A binder for this site on a GGDEF domain-containing protein had to solve a mixed chemical problem. A target helix presented leucine and isoleucine among charged side chains, and the preceding loop carried both nonpolar and acidic residues. Covering such a surface means burying hydrocarbon without stranding charges away from water. All structures and outcomes described here were computed, and none was verified by measurement.

Target sequence: MAGIHFQFEDFKQLLRLNIGIADRLDENRAESFTILYCDLSEVEDEKITRALQKILRTSDTIANHETDYFFVLPYTDKYGADIVKKLFDKFFNKFLNSFLISYPVDGESGDELTEILQTSVKHFCKKDLDYLDLLK

Starting minibinder sequence: GKEEREEIIRILHGIQDVLIALAFEAIYRMWIASKKGEGGEEEYEEAKAIYVALLEALEKARAAVKELKRMQ

This is the structural model for those sequences.
């Protein structure tokens, strides 16, 4: 059963909370939580809903802009996040266009994380996430 | 001195824990309000304002802890 699905306008605030929790729990961990980006543009909404409920833990949180999905996975390094990505691939029977960003190794603030997410997804996934610049 | 700074850090950690718990409560209120559709917009914005304020306080407490640790 998946956790809370935030409205996209609140994505940066969601990251700020996860940073505060991560720092309180383990200041020295290089990959304290991971953001998994997935392009779900070729997946039907009903199937997306079922996959989220089956694959994500109640502590995992979700935000989306149209069919761009962002999963914030607490206590999860990139190795663990890749397992989640592979579960989605299996459920959807396709290799998802995706990318992994971890706090704090890839960015130390909500602004830094969204900036690196935008540039990495553009470079590696060929997806334009310029709308992340509009988040407060 | 050092002993006083360590006590303040312990208090700030307790404050962080409370702020985190309150932030989760505010998120839950936002989520409930978002399920109401048209009737929930005012409730959502009120809960979001509280949530953002709690995040700002959490960040300040975190910054204070970092500064106190730097002094040690």
């Amino acid at each position: 059963m998946a956790g809370i699905h935030f409205q996209f306008e609140d994505f940066k605030q969601l990251l700020r909370l996860n940073i505060g929790i991560a720092d309180r729990l383990d200041e020295n961990r290089a990959e304290s939580f991971t953001i998994l980006y997935c392009d779900l543009s070729e997946v039907e909404d009903e199937k997306i809903t079922r996959a989220l409920q089956k694959i994500l833990r109640t502590s995992d949180t979700i935000a989306n802009h149209e069919t761009d999905y962002f999963f914030v996975l607490p206590y999860t390094d990139k190795y663990g996040a890749d397992i989640v990505k592979k579960l989605f691939d299996k459920f959807f029977n396709k290799f998802l266009n995706s990318f992994l960003i971890s706090y704090p190794v890839d960015g130390e603030s909500g602004d830094e994380l969204t900036e690196i997410l935008q540039t990495s997804v553009k470079h590696f996934c060929k997806k334009d996430l310029d709308y992340l610049d509009l988040l407060k | 001195g050092k002993e006083e700074r360590e006590e303040i850090i312990r208090i700030l950690h307790g404050i962080q824990d409370v702020l985190i718990a309150l932030a989760f409560e505010a998120i839950y209120r936002m989520w409930i309000a978002s399920k109401k559709g048209e009737g929930g917009e005012e409730e959502y914005e009120e809960a979001k304002a509280i949530y953002v304020a709690l995040l700002e306080a959490l960040e300040k407490a975190r910054a204070a802890v970092k500064e106190l640790k730097r002094m040690q």

The 72-residue binder met the site with two helices. Each variant was made from, and compared with, the best design up to that point, called the parent.

## Variant 1: D17W and R62Y

Binder Asp17 formed a salt bridge with target Arg24, while binder Arg62 paired with target Asp23 and hydrogen-bonded to target Tyr103. Bearing D17W and R62Y, the binder was predicted to bind less strongly. It could not be placed reliably on the target. Exchanging two charged partners for bulky rings was a plausible cause, but neither replacement could be singled out.

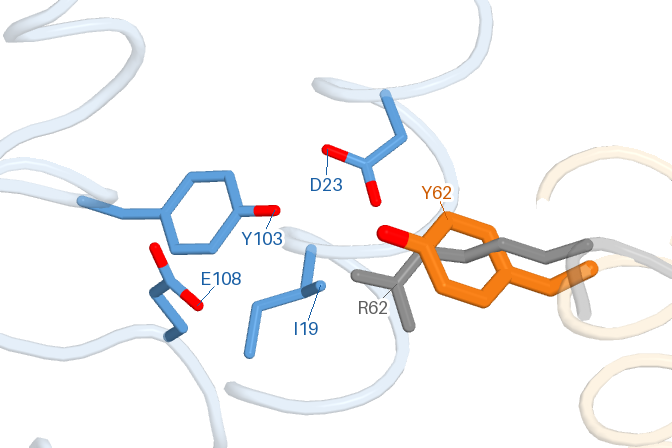
R62Y laid onto the parent's pose near target Asp23 and Tyr103, with the old side chain gray, the new one orange and target residues blue. Dashes in these pictures mark polar contacts in a single prediction; some don't hold up in repeat predictions, and the text doesn't count them.

## Variant 2: E45K

Binder Glu45, on the second helix, lay close to the like charge of target Glu9. In silico, E45K left affinity about the same. Lys45 found no steady partner, and binder Lys48 lost its salt bridge to target Glu9, so removing the repulsion apparently brought no net benefit.

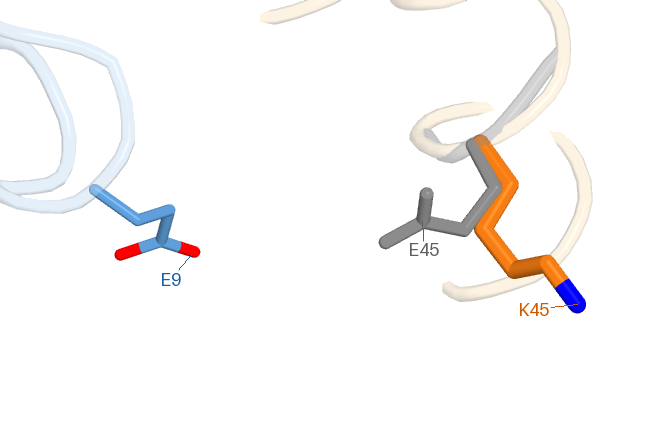
E45K beside target Glu9.

## Variant 3: I20M

Binder Ile20, on the first helix, rested against target Ile21 and Arg24. In predicted binding, the I20M variant was severely impaired. No dependable arrangement of the complex emerged. The branched isoleucine probably supplied a fit that the longer, more flexible methionine could not, although both are nonpolar.

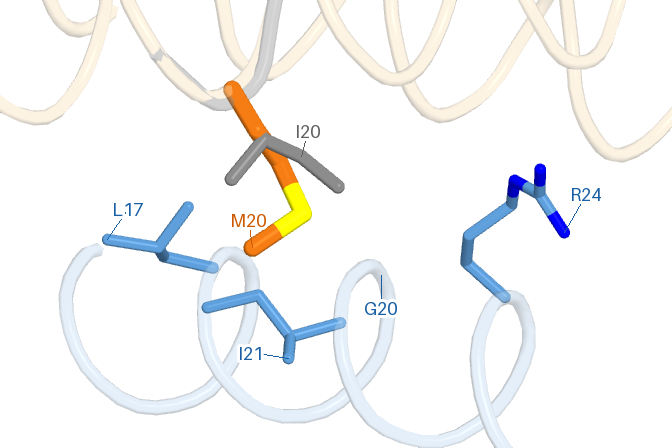
I20M laid onto the parent's pose near target Leu17, Gly20, Ile21 and Arg24.

## Variant 4: R62S

Binder Arg62, the partner of target Asp23 and Tyr103, was now replaced alone. Following R62S, the binder was predicted to bind far more strongly. Ser62 still touched target Asp23, and binder Lys66 took over the salt bridge, while binder Lys48 lost its link to target Glu9. The small serine may have let a better-placed charge, one helical turn away, reach the aspartate. This variant became the parent.

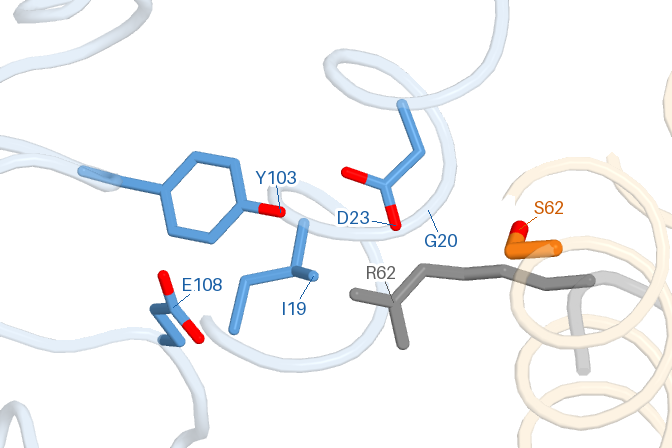
R62S among target Ile19, Gly20, Asp23 and Tyr103.

## Variant 5: Q16E

Binder Gln16 lay against target Arg24. Carrying Q16E, the binder was expected to bind less strongly. Glu16 kept the contact but formed no salt bridge. The contacts did not explain the loss, though an unpaired acid beside binder Asp17 may have been costly.

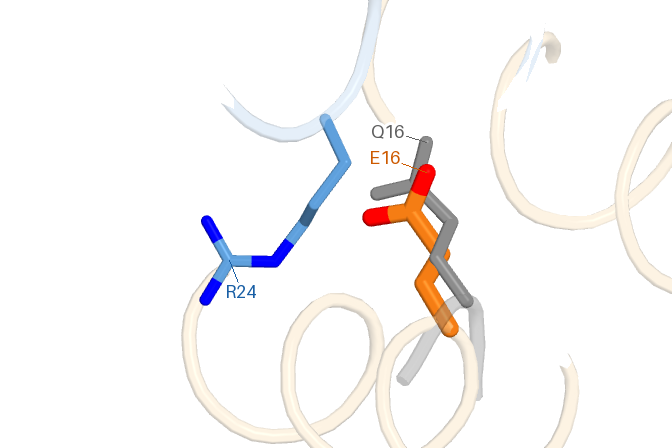
Q16E beside target Arg24.

## Variant 6: H13Q and K48N

Binder His13 touched target Arg24, and binder Lys48 made a salt bridge with target Asp10. In silico, H13Q with K48N lowered affinity sharply. The binder's position became uncertain. Losing the ring, the charge pair or both could have been responsible.

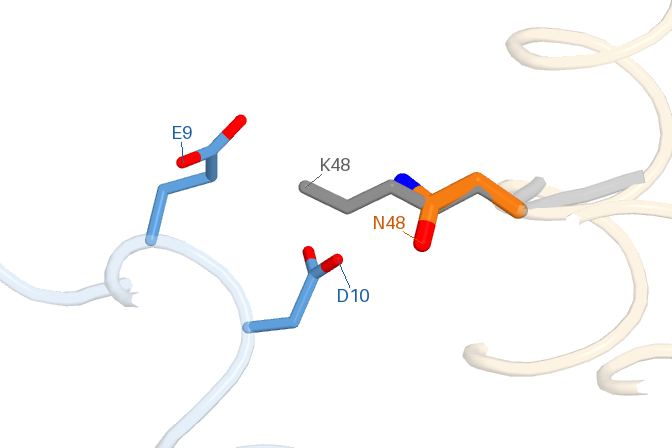
K48N laid onto the parent's pose near target Glu9 and Asp10.

## Variant 7: Y44K

Binder Tyr44 leaned on Gln7 and hydrogen-bonded to Asp10 in the target loop. Modelled binding of the Y44K variant was impaired. Lys44 held no steady contact, and the binder sat differently on the target. The new positive charge may have favored that shift, so the result did not establish a need for tyrosine.

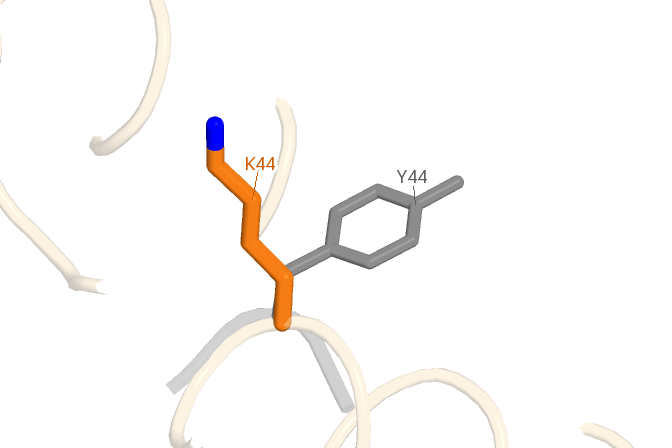
Y44K, with the parent laid onto the new pose and no target residue near enough to draw.

## Variant 8: L55E

Binder Leu55 nestled among Gln13, Arg16 and Leu17 of the target helix. Following L55E, predicted binding was much weaker. Glu55 touched only target Arg16, binder Phe24 lost target Leu17, and binder Glu59 lost its salt bridge to target Arg16. A carboxylate was probably ill suited to a position that depended on nonpolar packing, even with an arginine nearby.

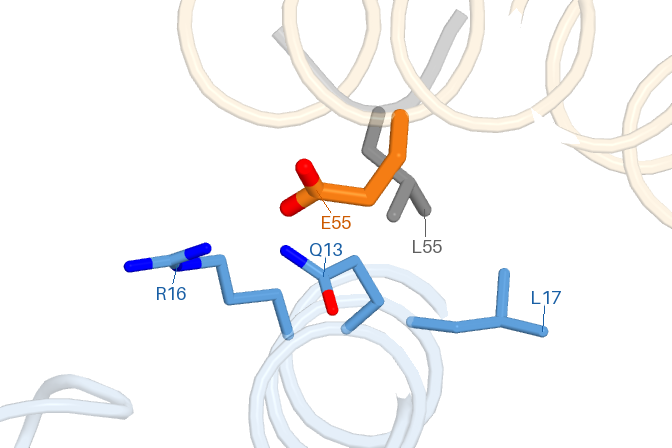
L55E among target Gln13, Arg16 and Leu17.

## Variant 9: D17E

Binder Asp17, paired with target Arg24, was lengthened by one methylene group. With D17E, the binder was predicted to hold the target less strongly. The salt bridge survived, but binder Ile20 no longer touched that arginine. The longer acid may have drawn it away from its nonpolar neighbor.

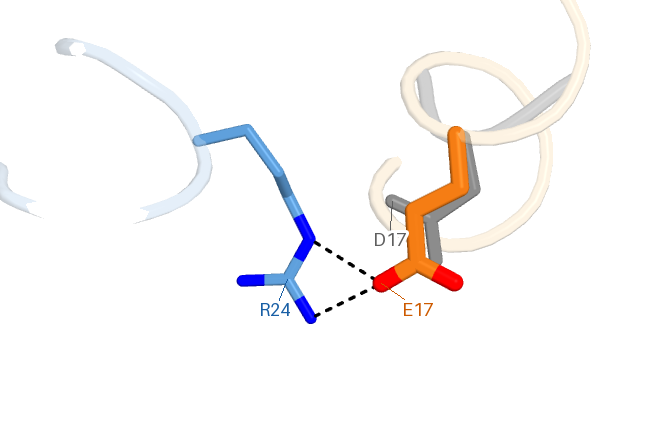
D17E beside target Arg24.

## Variant 10: Y51F

Binder Tyr51 lay against target Gln13 and Leu17 and hydrogen-bonded to the backbone of that glutamine. In silico, Y51F raised affinity. Phe51 kept the packing without the hydrogen bond, which suggested that the bond had not repaid the cost of taking the hydroxyl out of water. This variant became the parent.

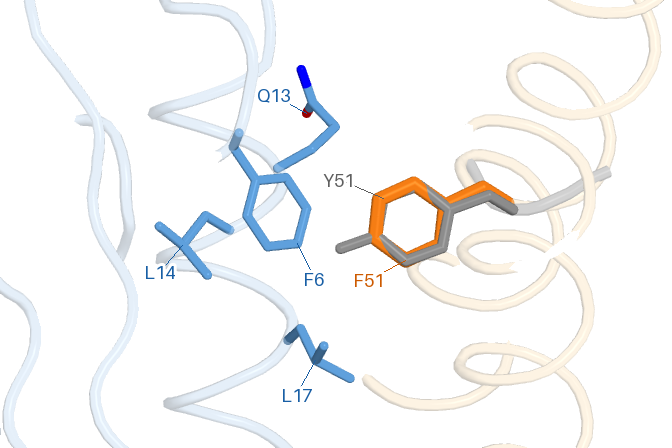
Y51F among target Phe6, Gln13, Leu14 and Leu17.

## Variant 11: L55G

Binder Leu55, still against target Gln13, Arg16 and Leu17, was stripped of its side chain. In computed binding, the L55G variant was greatly impaired. Gly55 made no lasting contact, binder Phe24 again lost target Leu17, and binder Lys66 no longer packed against target Asp23. As with glutamate, missing leucine packing was the likely cause, and glycine may also have loosened the helix.

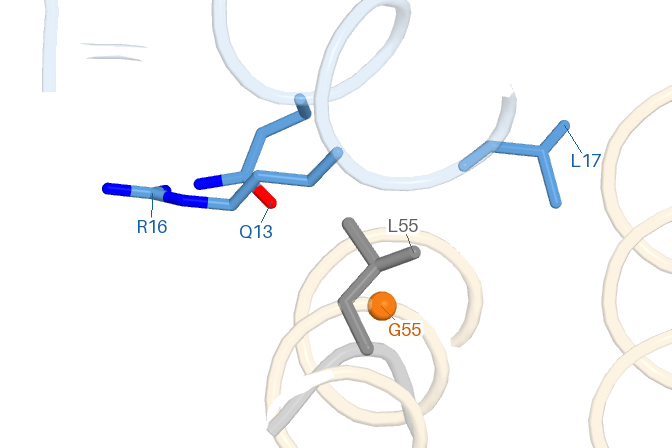
L55G facing target Gln13, Arg16 and Leu17.

## Variant 12: I27A and E41K

Binder Ile27 touched target Ile4 and Phe6, whereas binder Glu41 had no steady target partner. After I27A and E41K, the binder was predicted to bind more strongly. Ala27 retained target Phe6, and binder Trp31 gained contacts with target Gly3, Ile4 and His5. The smaller residue may have let the loop settle against the tryptophan. Lys41 stayed unengaged, but a longer-range charge effect could not be excluded. Both replacements passed into the new parent.

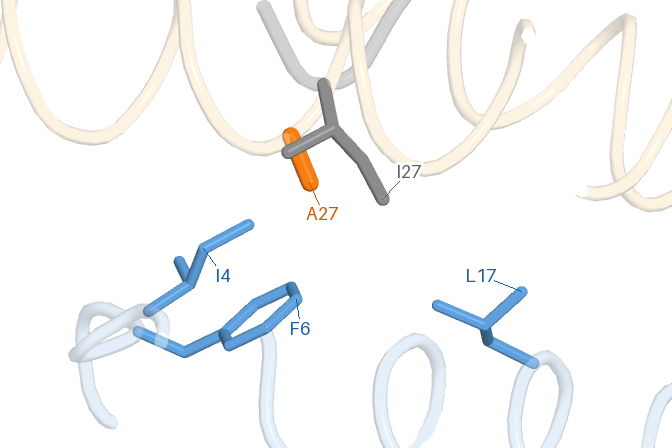
I27A near target Ile4, Phe6 and Leu17.

## Variant 13: F24I and Y44G

Binder Phe24 covered target Leu17 and Ile21, and binder Tyr44 met target Gln7 and Asp10. Bearing F24I and Y44G, the binder had roughly unchanged predicted affinity. Ile24 kept only the leucine, and Gly44 had no stable contact. Binder His13 also lost a backbone hydrogen bond to target Arg24, and binder Lys48 its packing against target Asp10. Unless the replacements offset each other, neither ring was essential, and the Y44K result more likely reflected the added lysine.

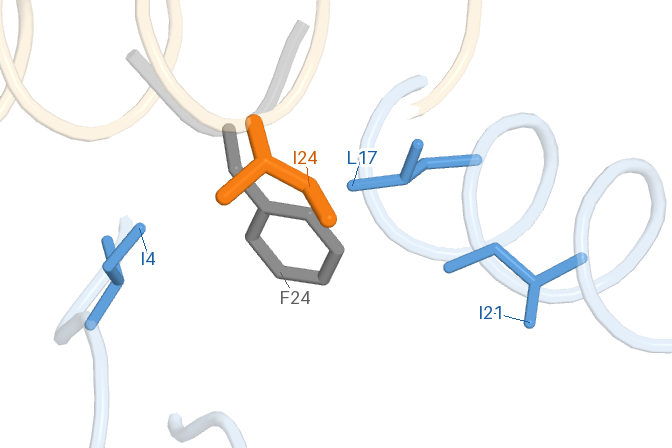
F24I near target Ile4, Leu17 and Ile21.

## Variant 14: L58S

Binder Leu58 lay over target Gly20. In silico, L58S lowered affinity. Ser58 made no steady contact, binder His13 lost its backbone hydrogen bond to target Arg24, and binder Lys66 its packing against target Asp23. Glycine leaves a hollow on a helix, which leucine probably filled better than the small, polar serine.

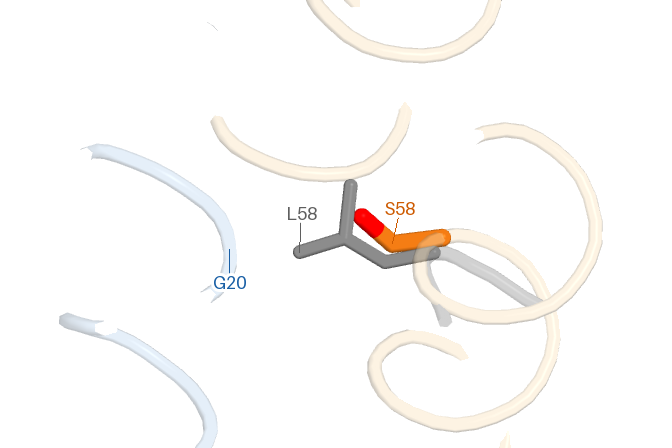
L58S opposite target Gly20.

## Variant 15: H13W and E59Y

Binder His13 met target Arg24 through packing and a backbone hydrogen bond, and binder Glu59 formed a salt bridge with target Arg16. Predicted binding of the variant with H13W and E59Y was impaired. Trp13 preserved the histidine's contacts, but Tyr59 merely rested against target Arg16, which binder Leu55 no longer touched. The lost charge pair seemed the likelier cause, although neither replacement was tested alone.

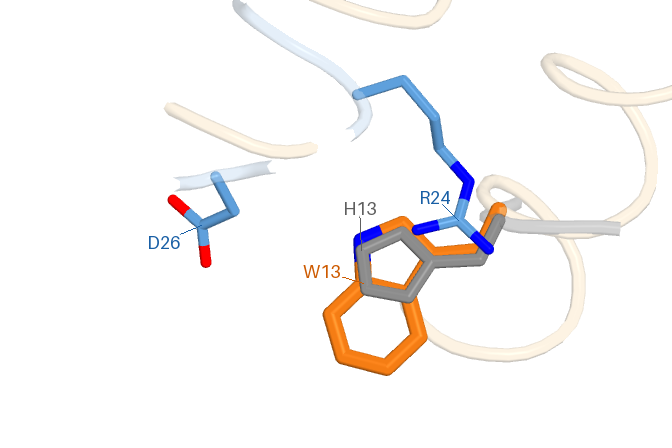
H13W near target Arg24 and Asp26.

## Variant 16: F24Q and W31F

Binder Phe24 contacted target Leu17 and Ile21, while binder Trp31 lay along target Gly3, Ile4 and His5. Following F24Q and W31F, the binder was expected to bind about as strongly as before. Gln24 only grazed target Ile4, Leu17 and Ile21, Phe31 retained target Ile4 and His5, and binder Ser34 lost target Gln7. Position 24 again appeared tolerant, and a smaller ring seemed adequate at 31.

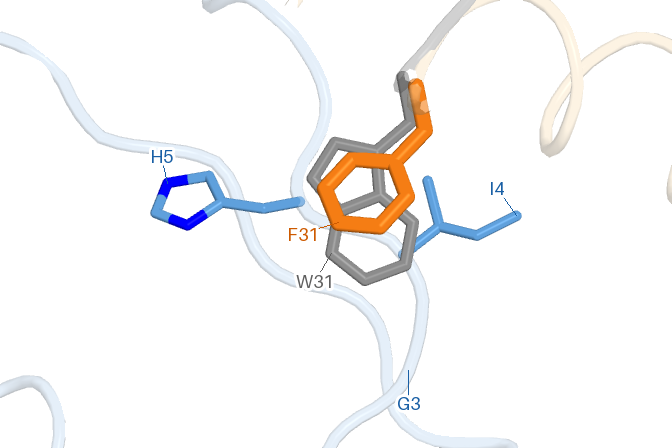
W31F beside target Gly3, Ile4 and His5.

## Variant 17: H13Y

Binder His13, next to target Arg24, was replaced on its own. Bearing H13Y, the binder bound with about the same modelled strength. Tyr13 kept the packing and the backbone hydrogen bond, although binder Lys66 lost its packing against target Asp23. Either ring could apparently lie against the arginine.

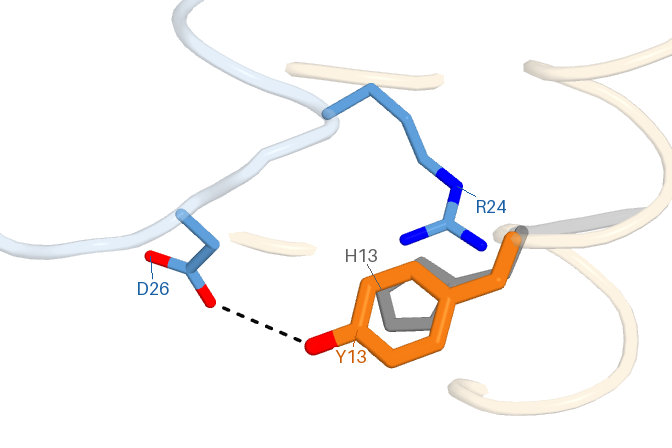
H13Y near target Arg24 and Asp26.

## What the target wanted

The best design overall was variant 12, which carried R62S, Y51F, I27A and E41K. Its interface was modelled with confidence, and it was predicted to bind far better than the starting design.

Final sequence: GKEEREEIIRILHGIQDVLIALAFEAAYRMWIASKKGEGGKEEYEEAKAIFVALLEALEKASAAVKELKRMQ

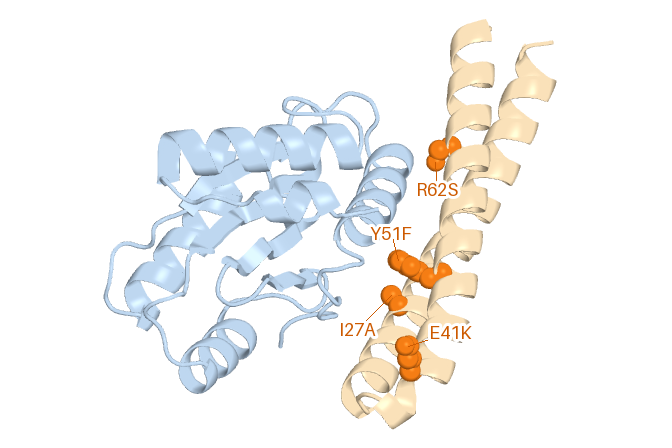
The final complex, with the target pale blue, the binder pale orange and the side chains changed by I27A, E41K, Y51F and R62S as orange spheres.

The predictions favored a closely fitted nonpolar center against the target helix: binder Ile20 on target Ile21 and Arg24, binder Phe51 and Leu55 around target Gln13 and Leu17, and binder Leu58 over target Gly20. Around it, binder Asp17, Lys48, Glu59 and Lys66 paired with target Arg24, Asp10, Arg16 and Asp23, respectively. A small side chain was favored at binder position 62. Against the target loop, a small residue at binder position 27 and a ring at 31 served well, though Ala27 was tested only together with Lys41. Binder position 24 appeared permissive, and 13 accepted histidine or tyrosine.

The predictions argued against charging or removing the binder's side chain at 55, and against methionine at 20, serine at 58, a ring hydroxyl at 51 or lysine at 44. Near target Arg24, they favored the short aspartate at binder position 17 over a longer acid there or an extra one at 16.